Our target is the crystal protein ET79, from Bacteroidota: MARSVKMTVNNNTGKVLKLRPQEPVHGKFTSGPPATIEASGSWTCTTRTGGSYGPEGTVTYETDGGNTTVEFYYNHPVGSGASSYRVSANPSDSMGYEIKGSFKGHDQNITFELYPIS

We start from this nanobody: EVQLVESGGGLVQPGGSLRLSCAASGRTSSLNSMAWFRQAPGQEREFVAGIDLSDRTRLYADSVRGRFTNSRDNSKNTLYLQMNSLRAEDTAVYYCAADSKGDAFVPQPEGFEDYWGQGTLVTVSS

Predicted complex (target, then binder):
């Protein structure tokens, strides 16, 4: 019934990421995104009590004085729907990324790995 | 239409390595994602590794984290899976899948409705 997604960012870019505050599309943060990420940071979104929707949202960070953004999309629906994830940087060649996780169960742990490209 | 052909499976000792290939042909420019799944006897297909072709984002199941690396050769339309430090529990038929829909990567078989290969058997003998 309840769903949660814990998301961890491992930041190997050498740059400090600053949060662009945003609420989830669905669910609530039980552990909110940190204001800055130097090496690592995490947040958890969960189903609201009595809610009909699983955690869904985008968490966005900035670097390079606001000229670079990275967005972490998550959607972990209730019921039989499959979960989905995406990392998007703008500019798209500003960093590399990988996503790791179990991708199964009601409570998922997702790791976003960020790397320098150049 | 896209066709997927896997190769590179075989028998290997625990701790060994194999490299799987998935050659894609046809309208490959329409693909948004490709992935490797595996299925052991009596089990459901499970996600192993994938790539979001729009951003080149790579995804890995925790069970293969640090041991498997996927990569793509754009000039050959081929997805590779380098499998290192193989274990008995990695024994399975490995399937390549591809999808032309969706904005976010769905690391489950339900996210890959369009195209599946025939599979290649990997056996890790104990």
């Amino acid at each position: 019934m309840a769903r949660s997604v814990k998301m961890t960012v491992n930041n190997n870019t050498g740059k400090v990421l600053k949060l662009r505050p945003q609420e989830p599309v669905h669910g609530k943060f039980t552990s909110g995104p940190p204001a800055t990420i130097e090496a690592s940071g995490s947040w958890t979104c969960t189903t609201r009590t009595g809610g009909s929707y699983g955690p869904e949202g985008t968490v966005t960070y900035e670097t390079d004085g606001g000229n670079t953004t990275v967005e972490f999309y998550y959607n972990h629906p209730v019921g039989s729907g499959a979960s989905s994830y995406r990392v998007s940087a703008n500019p798209s060649d500003s960093m590399g990324y990988e996503i790791k996780g179990s991708f199964k169960g009601h409570d998922q742990n997702i790791t976003f790995e960020l790397y320098p490209i150049s | 239409e896209v066709q997927l052909v896997e190769s590179g499976g075989g028998l290997v000792q625990p701790g060994g390595s194999l490299r799987l290939s998935c050659a894609a042909s046809g309208r490959t420019s329409s693909l948004n994602s490709m992935a490797w799944f595996r299925q052991a006897p009596g089990q459901e297909r499970e996600f192993v590794a994938g790539i979001d072709l729009s951003d080149r984002t790579r995804l890995y199941a925790d069970s293969v984290r640090g041991r498997f690396t996927n990569s793509r050769d754009n000039s050959k339309n081929t997805l590779y899976l380098q499998m290192n430090s193989l274990r008995a529990e990695d024994t399975a038929v490995y399937y390549c899948a591809a999808d032309s829909k969706g904005d976010a990567f769905v690391p489950q078989p339900e996210g890959f409705e369009d195209y599946w290969g025939q599979g290649t058997l990997v056996t890790v003998s104990s």

The site is built around two target strands, S84 to V87 and Y97 to G101, with neighbouring residues such as Y73 and F103. The binder meets it with CDR2, CDR3 and framework residues. Numbering runs sequentially along each chain, without an antibody scheme. Every structure here, and every verdict on binding, is computed rather than measured. Each round makes one replacement in the baseline, our best design so far.

## Round 1: position 52

We begin with D to S at position 52, in CDR2, where the aspartate forms a salt bridge with target R86. With serine in place, the binder is predicted to bind worse. The serine finds no lasting partner, and binder S54 also loses its hydrogen bond to R86, so the cost may come from loosening that patch.

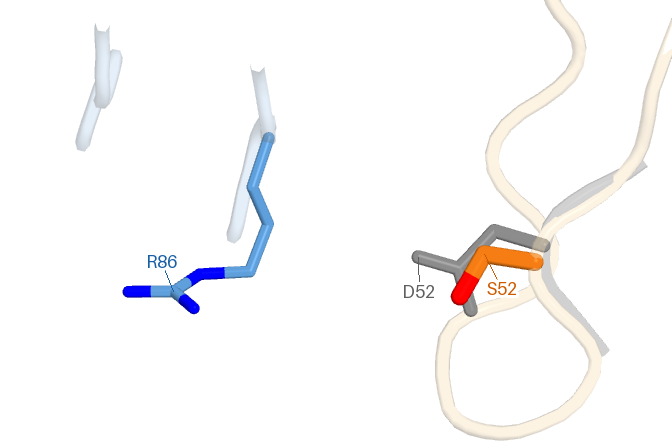
D to S at position 52, with the old side chain gray, the new one orange and target R86 blue. Each close-up shows one of several predicted models, with close polar atoms joined by dashes; only those that persist from model to model count as bonds in the text.

## Round 2: position 58

Next comes R to V at position 58. This CDR2 arginine forms a salt bridge with target E98 and pairs backbones with I99. The prediction is far less avid binding. No reliable pose emerges, but a short, neutral valine presumably cannot replace the arginine's hold on E98.

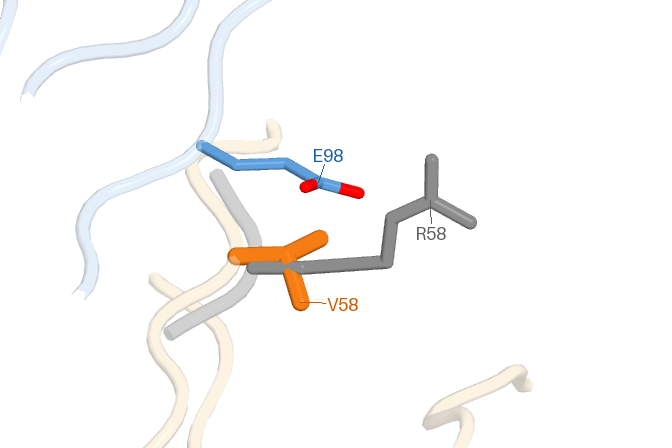
R to V at position 58, beside target E98.

## Round 3: position 108

In CDR3, consider Q to V at position 108. Glutamine rests against target A82 and hydrogen-bonds to the backbone of F103. Here's my read: a large loss in predicted affinity. The complex cannot be placed confidently; valine's inability to make that hydrogen bond is one possible cause.

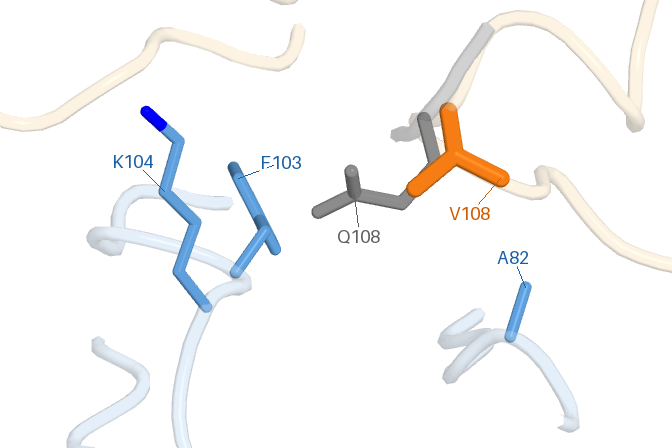
Q to V at position 108, with target A82, F103 and K104.

## Round 4: position 59

Now take L to D at position 59, where the CDR2 leucine lies against target I99. With aspartate in place, modelled binding is far worse. There is no trustworthy pose, though I suspect the hydrophobic contact is missed.

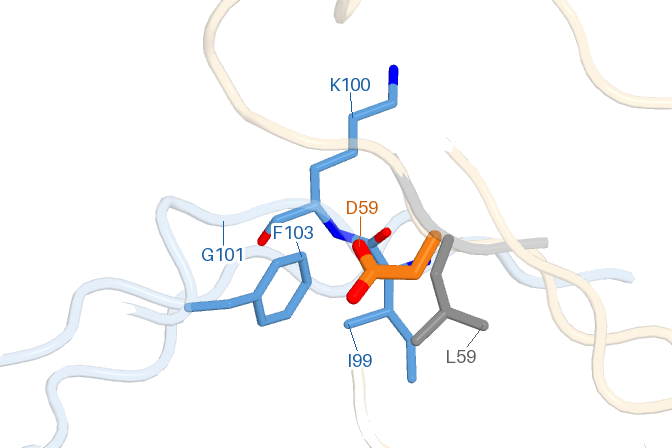
L to D at position 59, laid onto the earlier pose near target I99 and F103.

## Round 5: position 104

What about A to D at position 104? This CDR3 alanine nestles against target Y73 and S84. The binder is expected to bind far less avidly. Its pose is uncertain, but a larger, charged group may fit this spot poorly.

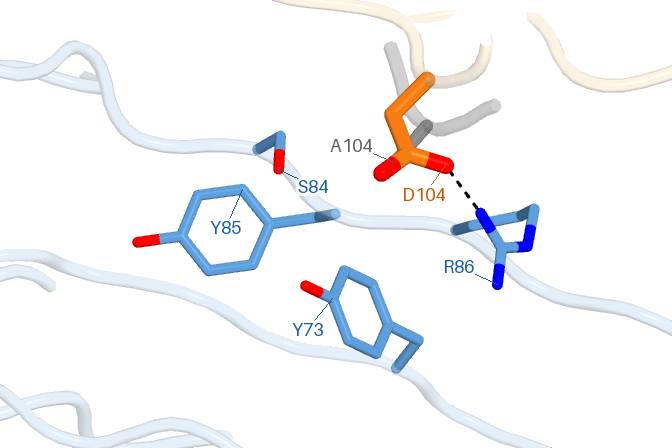
A to D at position 104, among target Y73, S84, Y85 and R86.

## Round 6: position 106

Nearby is V to T at position 106, where valine only grazes target A82, S83 and S84. My read of the prediction: probably no real difference, so we keep valine. Threonine settles against A82, and its similar shape likely suits this lightly engaged position.

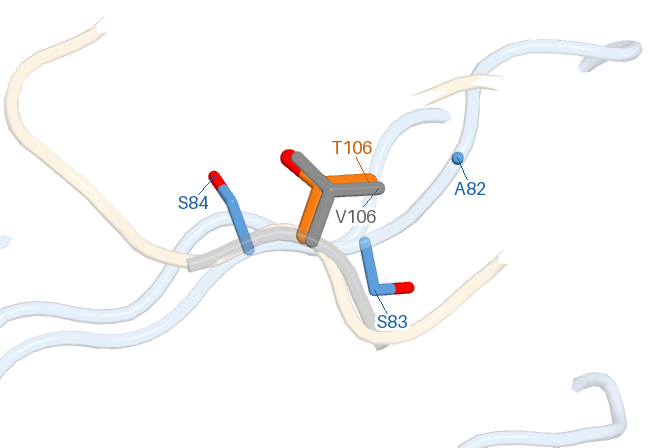
V to T at position 106, alongside target A82, S83 and S84.

## Round 7: position 54

Back in CDR2, we have S to G at position 54. The serine hydrogen-bonds to target R86. With glycine in place, computed binding is much worse. Glycine makes no stable contact, and it may also leave the loop too flexible.

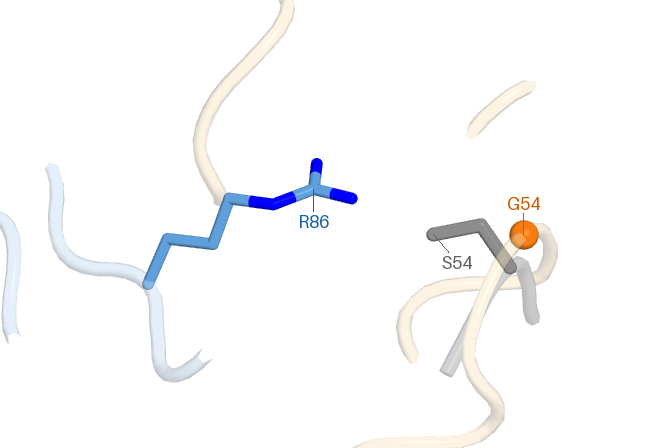
S to G at position 54, near target R86.

## Round 8: position 33

Over in CDR1 comes S to N at position 33, where serine has no consistent contact with the target. By the prediction, the binder may well bind more avidly, and this becomes our baseline.

Asparagine has no consistent contact either, while binder D52, S54 and D103 all lose their bonds to target R86. The contacts don't explain the gain, and they caution us against treating those bonds as essential.

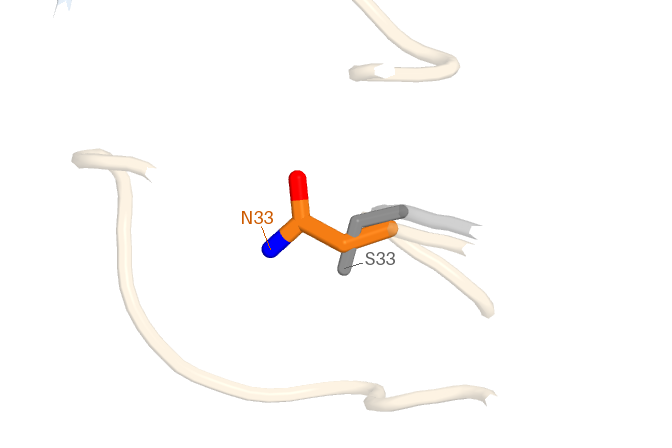
S to N at position 33, with no target residue close enough to draw.

## Round 9: position 104

We return to the alanine against target Y73 and S84, with A to K at position 104. Here's my read: a steep drop in predicted affinity. Lysine lies against Y73 and R86, putting like charges near each other. Since both charges fare badly here, size or the cost of burying a charge is the likelier shared problem.

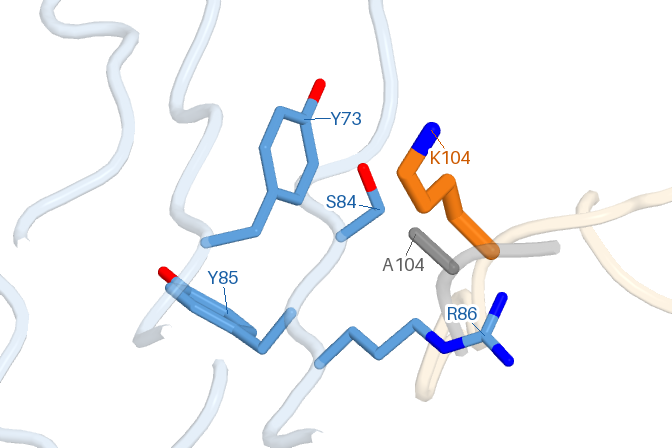
A to K at position 104, among target Y73, S84, Y85 and R86.

## Round 10: position 59

Now try L to G at position 59, the leucine on target I99. With glycine in place, the binder is predicted to bind far worse. Glycine hardly reaches I99, and although binder F105 picks up contacts, framework R65 loses its salt bridge to target E113. Together with the aspartate result, this suggests a need for hydrophobic bulk.

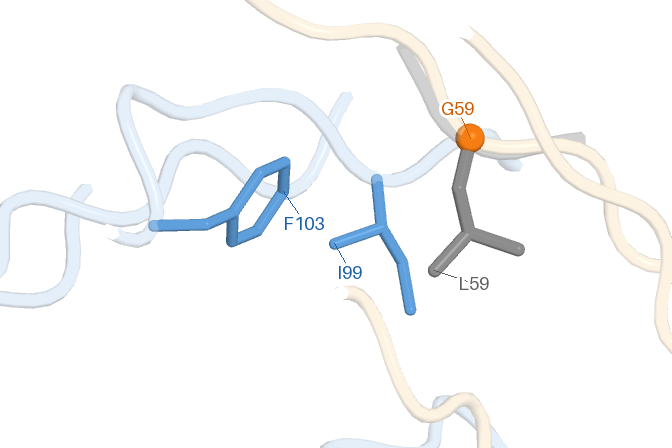
L to G at position 59, with target I99 and F103.

## Round 11: position 105

Next is F to I at position 105, a CDR3 residue that pairs backbones with target Y85. The modelled binder binds far less avidly. Yet the backbone bond survives, and contacts appear elsewhere, including binder D52's salt bridge to target R86. The contacts leave this loss unexplained; perhaps the ring supports the loop's shape.

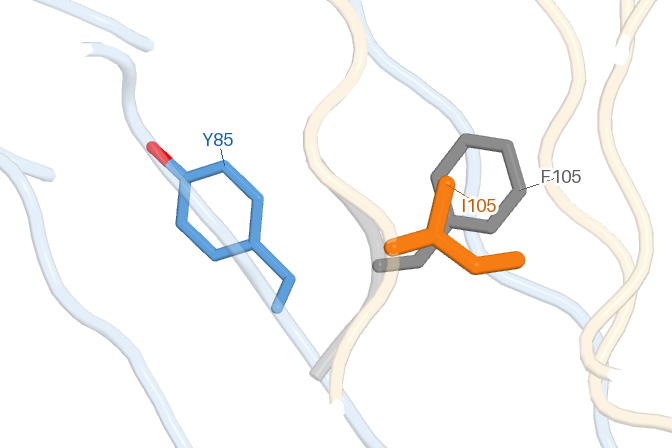
F to I at position 105, beside target Y85.

## Round 12: position 55

Consider D to E at position 55, in CDR2. In this baseline, the aspartate just brushes target V87, S88 and Y97. My read: probably no real change in predicted affinity, and aspartate stays. Glutamate holds no steady contact, while binder R56 gains one with target D93. A side chain so loosely engaged may have little to lose.

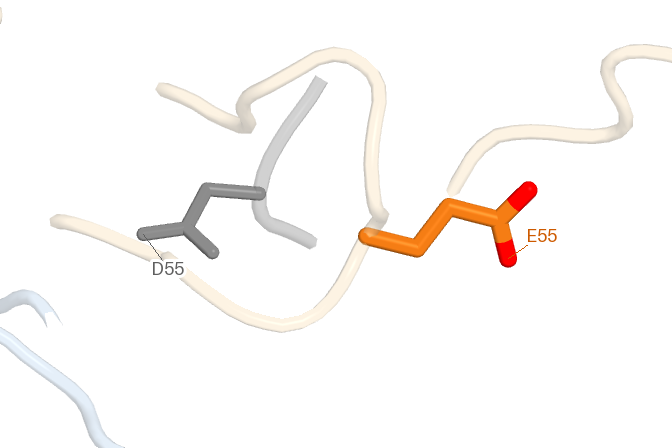
D to E at position 55, with the old binder laid onto the new pose and no target residue near enough to draw.

## Round 13: position 57

Two residues along comes T to I at position 57. Threonine sits against target Y97 and I99. With isoleucine in place, the binder is predicted to bind better, and we carry it forward alongside N33.

Isoleucine keeps those partners and also reaches target R86 and V87. Binder D55 gains a backbone hydrogen bond to Y97, and binder A104 now touches Y85. Trading a hydroxyl for more hydrocarbon probably fills this largely hydrophobic patch better.

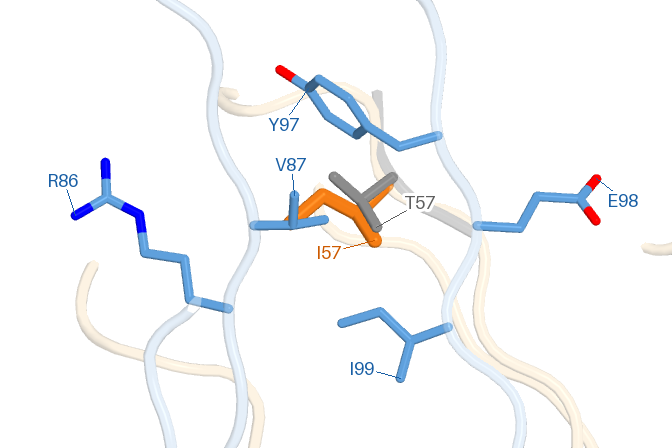
T to I at position 57, with target R86, V87, Y97 and I99.

## Round 14: position 55

On the new baseline, we repeat D to E at position 55. The aspartate now has a salt bridge to target R86 and that backbone bond to Y97. The binder is expected to bind far less avidly.

Glutamate keeps neither bond, binder I57 leaves R86, and binder R58 loses target E98. The extra length seems to disrupt a closer fit. Notice that the same replacement can have different consequences as its neighbours change.

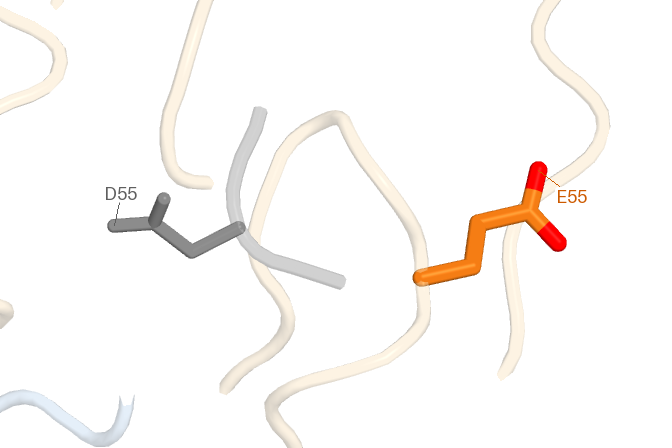
D to E at position 55, with the old binder overlaid on the new pose and no target residue within drawing range.

## Round 15: position 55

Now take D to N at position 55, starting from those same bonds to target R86 and Y97. Here's my read: a large loss in computed affinity. Asparagine finds no stable partner, and binder I57 again leaves R86. Taken with glutamate, this suggests that both charge and length matter here.

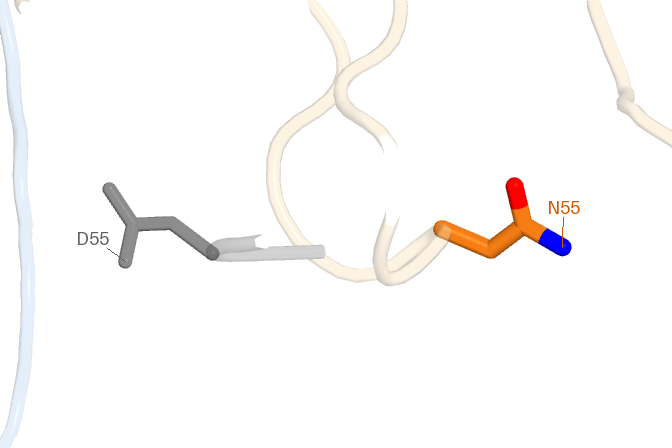
D to N at position 55, with the old binder laid onto the new pose and no target residue close enough to show.

## Round 16: position 107

In CDR3 we have P to Y at position 107, where proline sits against the rings of target Y85 and F103. With tyrosine in place, predicted binding is far worse. No dependable pose results; the loop may need proline's compact, rigid ring.

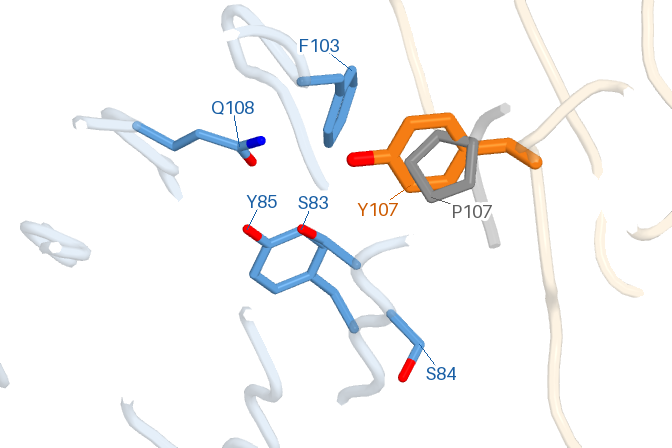
P to Y at position 107, laid onto the earlier pose near target Y85 and F103.

## Round 17: position 107

What about P to I at position 107, facing the same target rings? The prediction is much less avid binding. Again the pose is unresolved, which suggests that hydrophobicity alone cannot stand in for proline's shape.

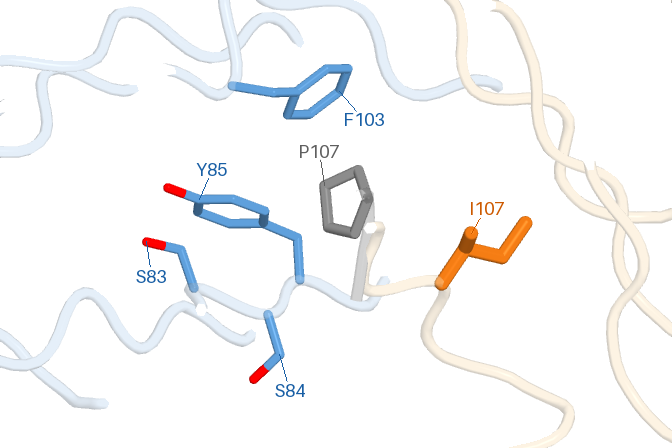
P to I at position 107, overlaid on the earlier pose beside target Y85 and F103.

## Round 18: position 58

Consider R to W at position 58, the arginine engaging target E98 and the backbone of I99. My read is a large fall in predicted affinity. Tryptophan keeps the backbone bond but loses E98, and binder D55 loses its bond to target Y97. As with valine, the missing positive charge is a likely reason.

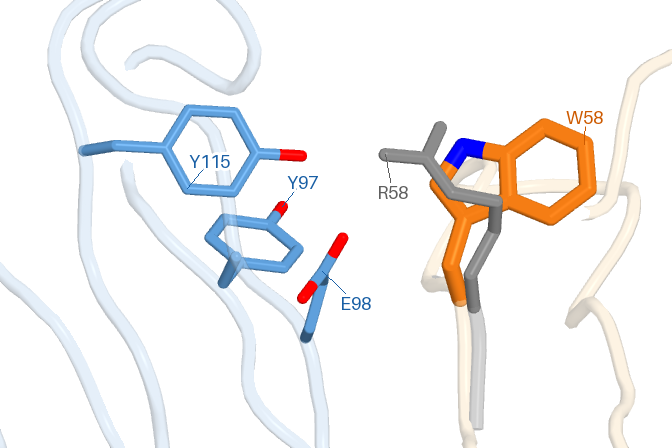
R to W at position 58, with target Y97, E98 and Y115.

## What the target asks for

The best design carries S to N at position 33 and T to I at position 57, and is predicted to bind far better than the start, with a confidently modelled interface: EVQLVESGGGLVQPGGSLRLSCAASGRTSSLNNMAWFRQAPGQEREFVAGIDLSDRIRLYADSVRGRFTNSRDNSKNTLYLQMNSLRAEDTAVYYCAADSKGDAFVPQPEGFEDYWGQGTLVTVSS

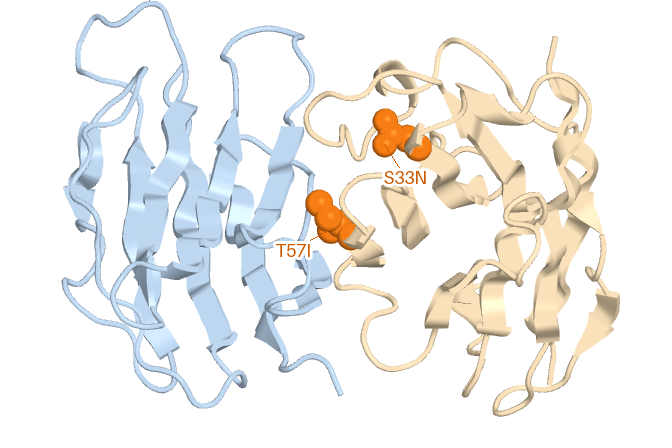
The whole final complex, with the target pale blue, the binder pale orange and the changed side chains, N33 and I57, as orange spheres.

The predictions favor a binder that pairs backbones with the target, through R58, Y60 and D62 along target I99 and G101, and through F105 at target Y85. In CDR2, they favor hydrophobic bulk at 57 and 59 around target I99, a short acid at 55 for target R86, and arginine at 58 for target E98. Framework E46 and R65 add salt bridges, and F47 touches target F103, though none was varied.

In CDR3, they favor a small alanine at 104, phenylalanine at 105, proline at 107 and a hydrogen-bonding glutamine at 108, while 106 tolerates threonine. Asparagine at 33 is preferred for reasons the contacts don't reveal.

They argue against trimming 52 or 54, at least in the starting design, and against stripping the hydrophobic side chain from 59 or putting larger, charged groups at 104. Keep the charge at 58, and once isoleucine occupies 57, avoid even conservative replacements at 55.